Nanobody edits against an S1 motif domain-containing protein from Chloroflexota

Target sequence, possibly one domain of the protein: MSFLTLTTDFGTKDGFVGTMKGVIWKICPQVQIADISHEISPQNVTEGAIALWRAYPFFPDGTVHVFVVDPGVGTQRRVFAAKLGTQYYVGPDNGLLTPIIEDAEAKGQAVEFVHMTNPKYWLPDVSHTFHGRDIFSPAGAWLANGVDLHELGPVITDPMRRPLPKPQKTDTGWLAQIMVVDAFGNCTTNLPAAEVAGITDIHFKAGGQVVDGLVTSYGHCNPGDLVALVDSESFVEIAEVNGSAARRLGLRVGDPVEVICSK

Starting nanobody: EVQLVESGGGLVQPGGSLTLSCAASGFDDSFDTMAWYRQAPGKKRELVAGIDTAGFIFYMDSVKGRFTISRDNAKNSVYLQMNSLRAEDTAVYYCAAYFLSPYYASRYWGQGTLVTVSS

Co-folded model of the target and the binder:
């Protein structure tokens, strides 16, 4: 059983995603396709990186992740495929995979890249056309169908790197920042919950307000309360019960969150 | 106005050899991949061999050990040395060149050169 995911910045309205799936199934009819997101902001490589980085740990070994997030104005010309740990990745060489590469390096897992120069694994009729349909989708499908990564082209060792911002340890705790604002206005920080595990006297300063403590669930909170909690992917999150923390506090991705831990 | 011009086709006896050449003009940059395709009468065009700017080479199974592809990156030229030719190698041979950018892939074809393997 083969799995493939899609992450794109061009939405579903125009049928491009449907066309990519059609191409994939013509090559690998049995593959299960999951959509990570098609609502990545256009050309926002960092947003795409966060979306795929937070999702990949939940997928089986051998899963192929196809990402089509246009790098925008830039100099990167390579299209590539990678094996990072036990999963595969296909897309533009634009730094999107950096946090996943770092995860694999930290664990001593496989880190392999190829430049996709072999047209055997593209659509046969490629001319002035959409890479997502004509190159990335077919290459991803061939990998899901069991083609060896090294058939796609020569090994490369120099992918573009764009590290995500990391929380900074301070004398009093951490300086974190907003990583994601979800559709409900909940604000996930870049601070892993493990970094503050077991600390009961903890405070979060964001948007000019202080949020005291970490709660375990909304069941102990009143509507309208600002709370900090651990999200489903084990990051610290700032939320408003039955509301939008982002609107209330004016928070956006990149805004600082000061974390103060009593010792 | 990219142009690919093939040469070197012709009539040859079984077991013989030919060298195909293809020169590209009208392009300001290097092609990522240059390749040879062939099309026999009544058959679909098939990839024979290809080579990229880094020297990564691929062949179809039936020509491995008999054909050798090479390129000159400075001249945007690609060559196919065909040895131990067989009747089934009879086809029109087409040069192809590929350019990959962040936004699109472009493929250019030559006009073709006929190779006939016959006694």
């Amino acid at each position: 059983m083969s799995f493939l995911t899609l992450t794109t910045d061009f939405g579903t309205k125009d049928g491009f995603v449907g066309t990519m799936k059609g191409v994939i199934w013509k090559i690998c009819p049995q593959v299960q396709i999951a959509d990570i997101s098609h609502e990545i902001s256009p050309q926002n490589v960092t947003e795409g990186a966060i979306a795929l980085w937070r999702a990949y740990p939940f997928f089986p070994d051998g899963t192929v992740h196809v990402f089509v997030v246009d790098p925008g104005v830039g100099t990167q010309r390579r299209v590539f495929a990678a094996k990072l740990g036990t999963q595969y990745y296909v897309g533009p060489d634009n730094g999107l995979l950096t946090p996943i590469i770092e995860d694999a390096e930290a664990k001593g897992q496989a880190v392999e890249f190829v430049h996709m120069t072999n047209p055997k694994y593209w659509l046969p009729d490629v001319s002035h056309t959409f890479h997502g349909r004509d190159i990335f989708s077919p290459a991803g499908a061939w990998l899901a169908n069991g083609v060896d990564l090294h058939e796609l082209g020569p090994v490369i060792t120099d992918p573009m790197r764009r590290p995500l911002p990391k929380p900074q340890k301070t004398d009093t705790g951490w300086l974190a920042q907003i990583m994601v604002v979800d559709a409900f206005g909940n604000c996930t920080t870049n601070l892993p919950a493990a970094e503050v595990a077991g600390i009961t006297d903890i405070h979060f300063k964001a948007g000019g307000q202080v949020v005291d403590g970490l709660v375990t669930s909304y069941g102990h909170c009143n509507p309208g309360d600002l709370v900090a909690l651990v999200d489903s992917e084990s990051f610290v999150e700032i939320a408003e019960v039955n509301g939008s923390a982002a609107r209330r506090l004016g928070l956006r991705v990149g805004d600082p969150v000061e974390v103060i831990c009593s010792k | 106005e990219v142009q690919l011009v093939e040469s070197g086709g012709g009539l040859v006896q079984p077991g013989g050899s030919l060298t195909l050449s293809c020169a590209a003009s009208g392009f300001d940059d290097s092609f990522d991949t240059m390749a040879w395709y062939r099309q026999a009468p009544g058959k679909k065009r098939e990839l024979v061999a290809g080579i990229d700017t880094a020297g990564f080479i691929f062949y179809m199974d039936s020509v491995k050990g008999r054909f050798t592809i090479s390129r000159d990156n400075a001249k945007n030229s690609v060559y196919l040395q065909m040895n131990s030719l067989r009747a089934e190698d009879t086809a029109v041979y087409y040069c192809a060149a590929y350019f990959l950018s962040p936004y699109y892939a472009s493929r250019y074809w030559g006009q073709g050169t006929l190779v006939t393997v016959s006694s």

The site consisted mostly of target loops, chiefly the stretch from Met116 to the helical His131, flanked by residues around Asp70–Val79 and Pro154. The nanobody's CDR1 and CDR2 lay against target Thr117–Pro119 and Pro154, while CDR3 reached from target Asp70 to Trp122, Asp125 and His131. Numbering is sequential along each chain and follows no antibody scheme.

All structures, and every gain, loss or neutral effect described here, were computed rather than measured. Each round edited the working design, meaning the best one so far, and was compared with it.

Round 1. Arginine in place of Pro102 in CDR3 was predicted to impair binding. The proline had rested against target Arg77, and the edited nanobody could not be placed reliably. A flexible, positive side chain may have been a poor substitute for a rigid ring beside another arginine.

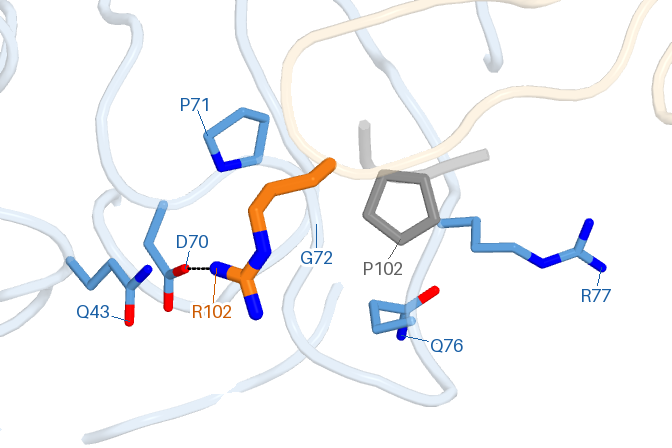
Arginine (orange) in place of Pro102 (gray), with target residues in blue, including Asp70, Gln76 and Arg77. Throughout, dashed lines are the polar contacts of just the one model drawn; the description keeps to bonds found in a majority of the models.

Round 2. Glycine in place of Tyr104 in CDR3 left predicted binding about the same and was not kept. The tyrosine had leaned on target His128 and hydrogen-bonded through its backbone to His131, whereas glycine only grazed target His131 and Ile135. The ring apparently contributed little overall.

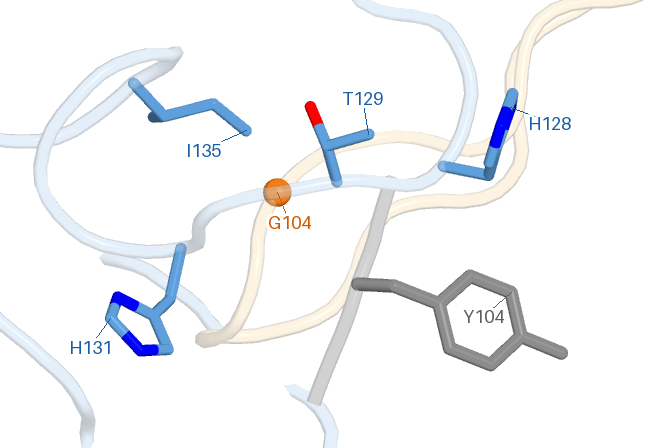
Glycine in place of Tyr104, with target His128, His131 and Ile135.

Round 3. Arginine in place of Phe58 in CDR2, with phenylalanine in place of Tyr104, was predicted to impair binding severely. Phe58 had covered target Asn118 and Pro119, and no dependable complex emerged after the edits. Since position 104 had tolerated glycine, the new charge at 58 seemed the likelier cause, though it was not tested alone.

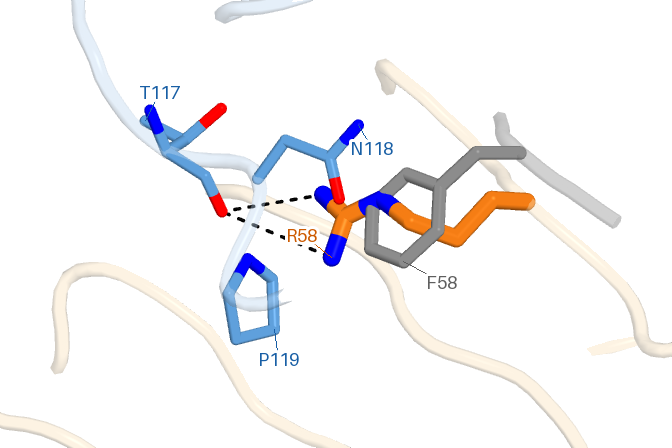
Arginine in place of Phe58, with target Thr117, Asn118 and Pro119.

Round 4. Phenylalanines in place of both Ser101 and Tyr104 in CDR3 impaired predicted binding. Both original residues had made backbone hydrogen bonds to target His131, and the new arrangement was uncertain. A bulky ring at 101 might have distorted this turn, but the two effects could not be separated.

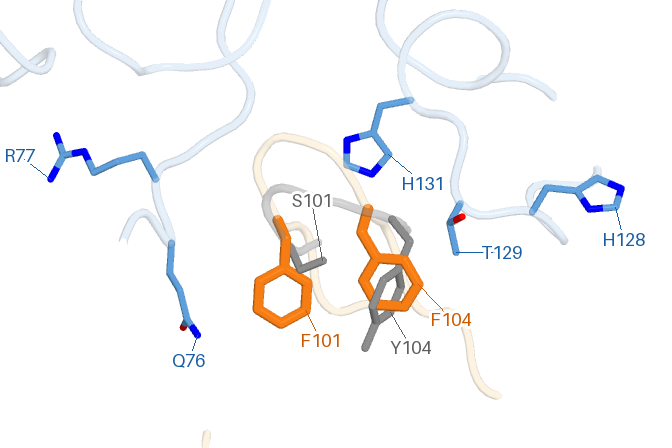
Phenylalanines in place of Ser101 and Tyr104, with target Arg77, His128 and His131.

Round 5. With aspartate in place of Leu100 in CDR3, binding was predicted to be greatly impaired. Leucine had nestled against target Val79 and Trp122. The variant gave no trustworthy structure, but burying a carboxylate against these nonpolar side chains would probably have been costly, because it must shed water to fit there.

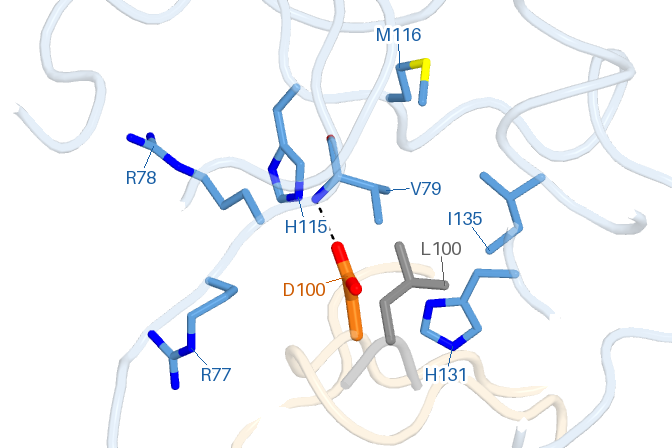
Aspartate in place of Leu100, with target Arg77, Val79 and Met116.

Round 6. Leucine in place of Thr33 in CDR1 and threonine in place of Tyr108 in CDR3 were together predicted to impair binding sharply. Thr33 had hydrogen-bonded to the backbone of target Thr117 and touched Pro119, while Tyr108 had only brushed target His128. Leucine may have been too large, although the paired edits and an unresolved binding position left this open.

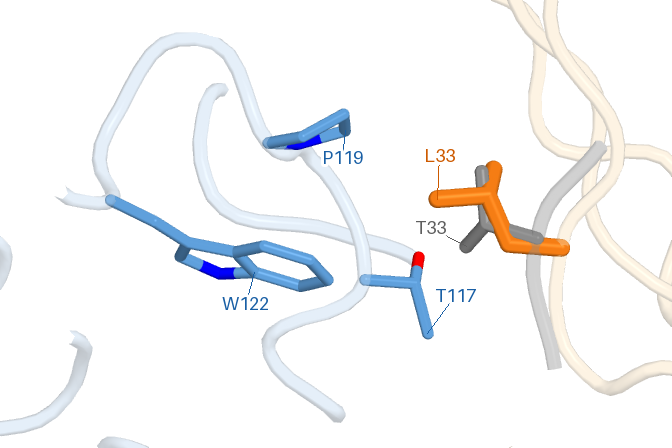
Leucine in place of Thr33, with target Thr117, Pro119 and Trp122.

Round 7. Serine in place of Phe56 in CDR2, with asparagine in place of Ser106 in CDR3, strongly impaired predicted binding. The ring had lain over target Gly153 and Pro154, and Ser106 had hydrogen-bonded to target His128. Losing either interaction could have mattered, and the new contacts could not be established.

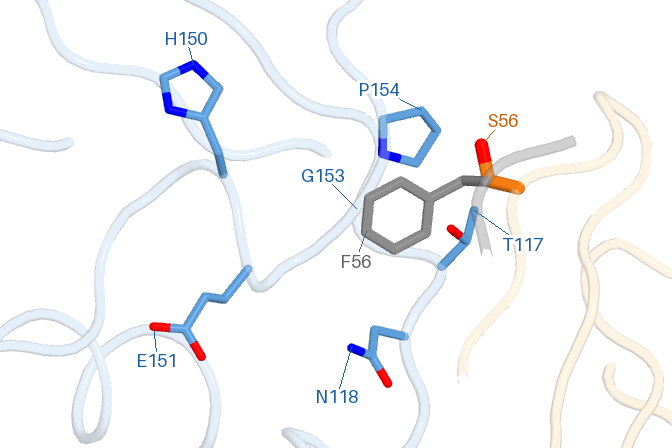
Serine in place of Phe56, with target Asn118, Gly153 and Pro154.

Round 8. For arginine in place of Ser106 and tryptophan in place of Arg107, both in CDR3, the prediction was badly impaired binding. Arg107 had formed a salt bridge with target Asp125 and a hydrogen bond to the backbone of target Pro124. No reliable complex resulted, perhaps because tryptophan could not pair charges or because arginine at 106 crowded target His128.

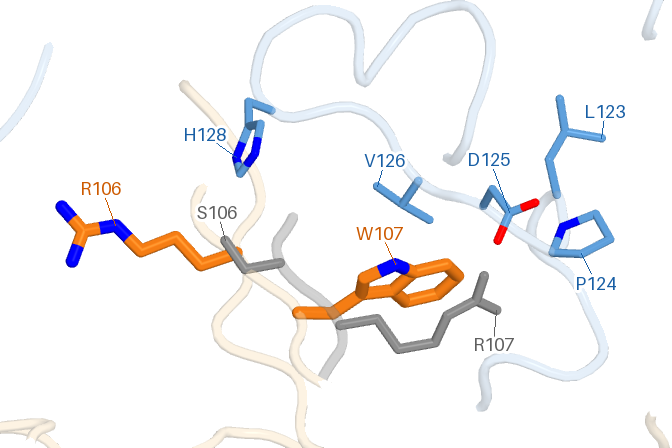
Arginine in place of Ser106 and tryptophan in place of Arg107, with target Pro124, Asp125 and His128.

Round 9. Valine in place of Ala105 in CDR3 was predicted to improve binding, and this variant became the working design. Like alanine, valine touched target Val126 and made a backbone hydrogen bond to His131, but it also reached target Ile135. Its two extra methyl groups probably filled a small hydrophobic space.

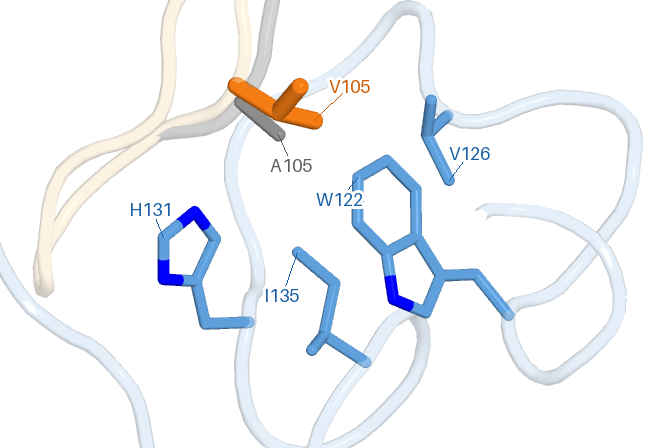
Valine in place of Ala105, with target Val126, His131 and Ile135.

Round 10. Glutamine in place of Phe99 and aspartate in place of Tyr103, both in CDR3, improved predicted binding and were carried forward. Neither residue at 99 held a steady target contact. Tyr103 had hydrogen-bonded to the backbone of target Asp70 and Gly72, whereas aspartate rested on Pro71 and Gly72. Nanobody Pro102 gained contact with target Pro71, and Val105 settled against target His128 and His131, losing its His131 hydrogen bond and Ile135 contact. These exchanges did not clearly explain the gain.

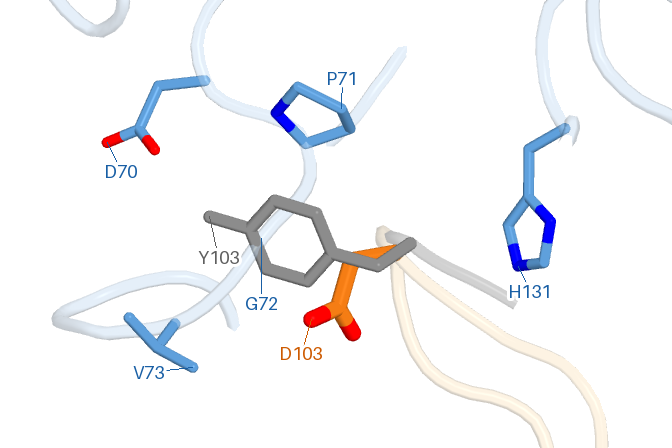
Aspartate in place of Tyr103, with target Asp70, Pro71 and Gly72.

Round 11. Isoleucine in place of Leu100, with arginine in place of Pro102, was predicted to impair binding. Isoleucine still met target Val79 and Trp122. Arginine gave up proline's contacts with target Arg77 and Arg78, lying along Pro71–Val73 and hydrogen-bonding to Gly72 and His131. Nanobody Asp103 lost its packing, and Val105 lost its bond to the backbone of target His128. As in round 1, proline may have been needed to shape the loop.

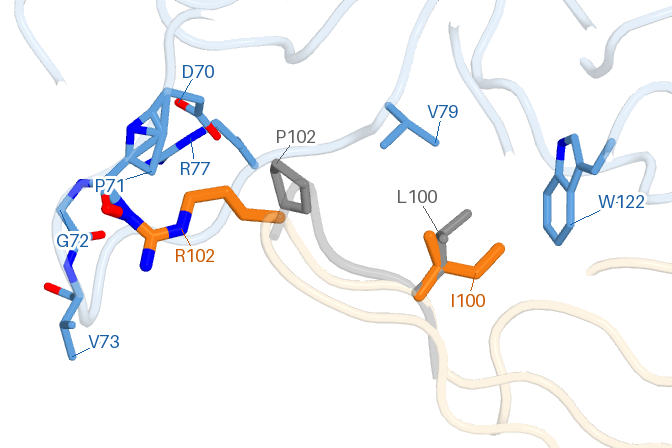
Isoleucine in place of Leu100 and arginine in place of Pro102, with target Gly72, Arg77, Val79 and Trp122.

Round 12. With threonine in place of Val105, predicted binding was impaired. Threonine still touched target Val126 and formed hydrogen bonds to His131, but it lost valine's contacts with target His128. Because the two side chains are similar in shape, the result suggested that this spot preferred a methyl group to a hydroxyl.

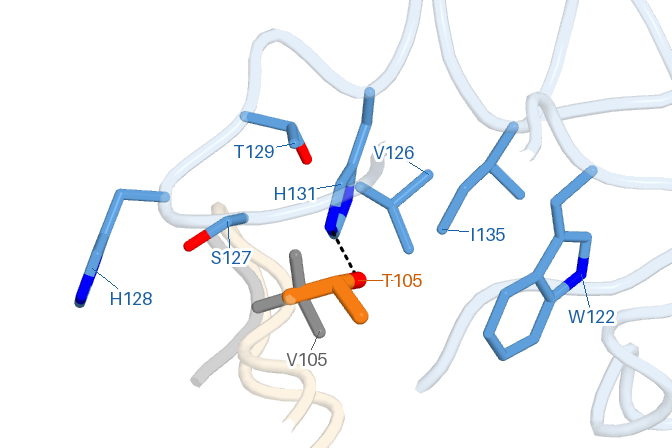
Threonine in place of Val105, with target Val126, His128 and His131.

Round 13. Alanine in place of Phe58 and leucine in place of Val105 were predicted to impair binding. Alanine scarcely reached target Asn118 and lost Pro119, although nanobody Phe56 now met target Asn118. Leucine stayed against target Val126 and His131 but no longer packed against His128. Either the lost cover at 58 or the added bulk at 105 could have been responsible.

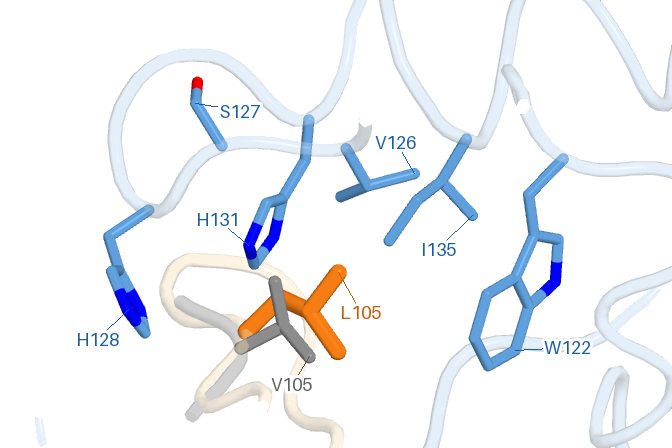
Leucine in place of Val105, with target Val126, His128 and His131.

Round 14. Arginine in place of Phe56, together with isoleucine in place of Val105, heavily impaired predicted binding. The nanobody's position on the target became uncertain. As in round 7, the ring over target Gly153 and Pro154 had been removed, but isoleucine might also have overfilled the space beside target Val126.

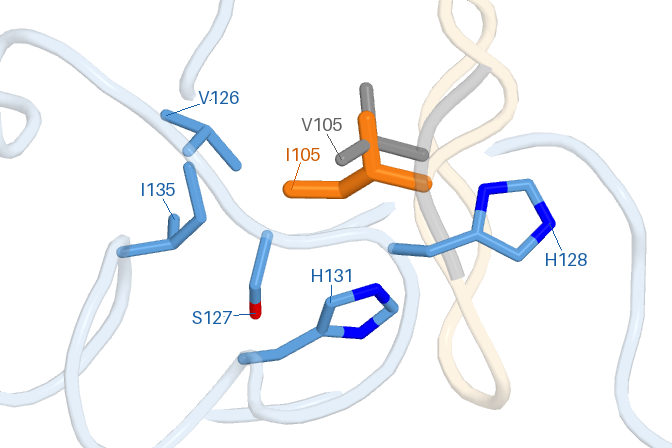
Isoleucine in place of Val105, with target Val126, His131 and Ile135.

Round 15. Serine in place of Ala54 in CDR2 was predicted to improve binding and joined the working design. Alanine had made no lasting contact, whereas serine touched target Pro154. No hydrogen bond to the target appeared, so the benefit may have come from closer packing at the interface edge.

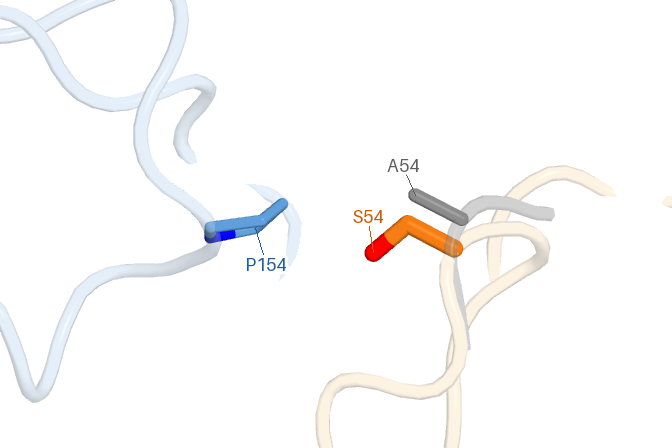
Serine in place of Ala54, with target Pro154.

Round 16. Isoleucine in place of Asp103, with phenylalanine in place of Arg107, impaired predicted binding. Position 103 shifted from target Val73, its contact at that stage, to Pro71 and Gly72. Phenylalanine only skimmed target Trp122, giving up arginine's bonds to Pro124 and Asp125. Nanobody Thr33 and Asp52 also lost their hydrogen bonds to target Thr117. New links from nanobody Asp61 to target Lys120 and from nanobody Tyr98 to target Thr117 apparently did not compensate.

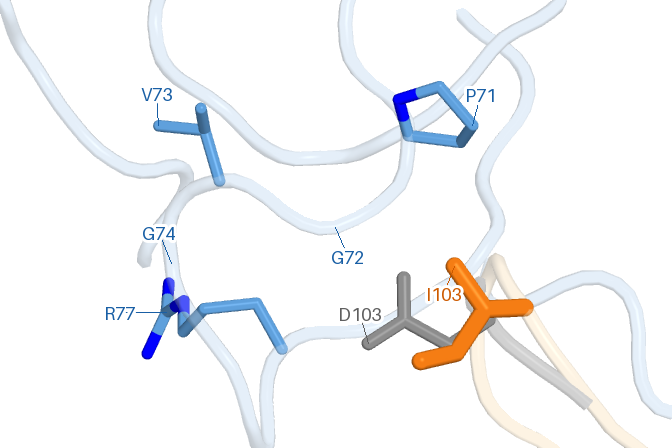
Isoleucine in place of Asp103, with target Pro71, Gly72 and Val73.

Round 17. Valine in place of Thr33 and serine in place of Phe58 were predicted to improve binding, and both were kept. Valine traded a hydrogen bond to the target Thr117 backbone for packing against Thr117 and Pro119. Serine replaced the ring's packing with a hydrogen bond to target Asn118, which nanobody Phe56 now touched too. Together these seemed to outweigh the loss of Arg107's bond to target Pro124 and the approach of Asp103 to the like-charged target Asp70.

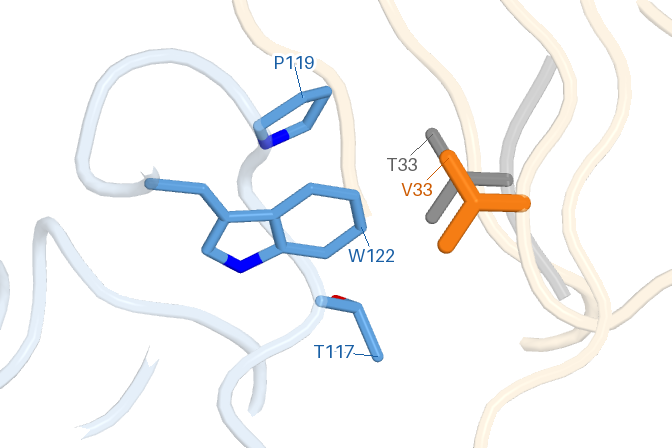
Valine in place of Thr33, with target Thr117, Pro119 and Trp122.

The best design was that of round 17, carrying Val33, Ser54, Ser58, Gln99, Asp103 and Val105. Its predicted binding was greatly improved over the start, and its interface was modelled with confidence.

Final nanobody: EVQLVESGGGLVQPGGSLTLSCAASGFDDSFDVMAWYRQAPGKKRELVAGIDTSGFISYMDSVKGRFTISRDNAKNSVYLQMNSLRAEDTAVYYCAAYQLSPDYVSRYWGQGTLVTVSS

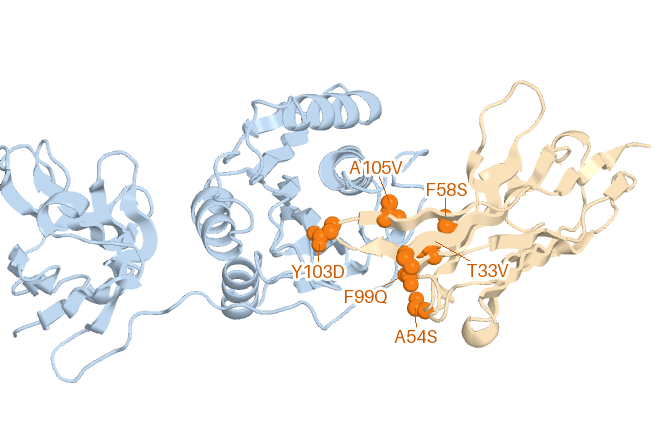
The final complex, with the target pale blue, the nanobody pale orange and side chains that differ from the start as orange spheres.

In CDR3, the predictions favored a hydrophobic residue at 100 against target Trp122, proline at 102 beside target Arg77, and valine at 105 against target Val126, supported by backbone hydrogen bonds to target His128 and His131. Aspartate at 100, arginine at 102 and threonine at 105 were each disfavored, while the ring at 104 appeared dispensable. Arginine at 107, near target Asp125, seemed worth retaining, though it was only replaced in paired edits.

In CDR1 and CDR2, the predictions favored small side chains: serine at 54 by target Pro154, and valine at 33 combined with serine at 58 along target Thr117–Pro119. The unedited Asp52 hydrogen-bonded to target Thr117. Paired edits argued, less firmly, for keeping the aromatic ring at 56 over target Gly153 and Pro154, and for avoiding leucine at 33 and arginine or alanine at 58.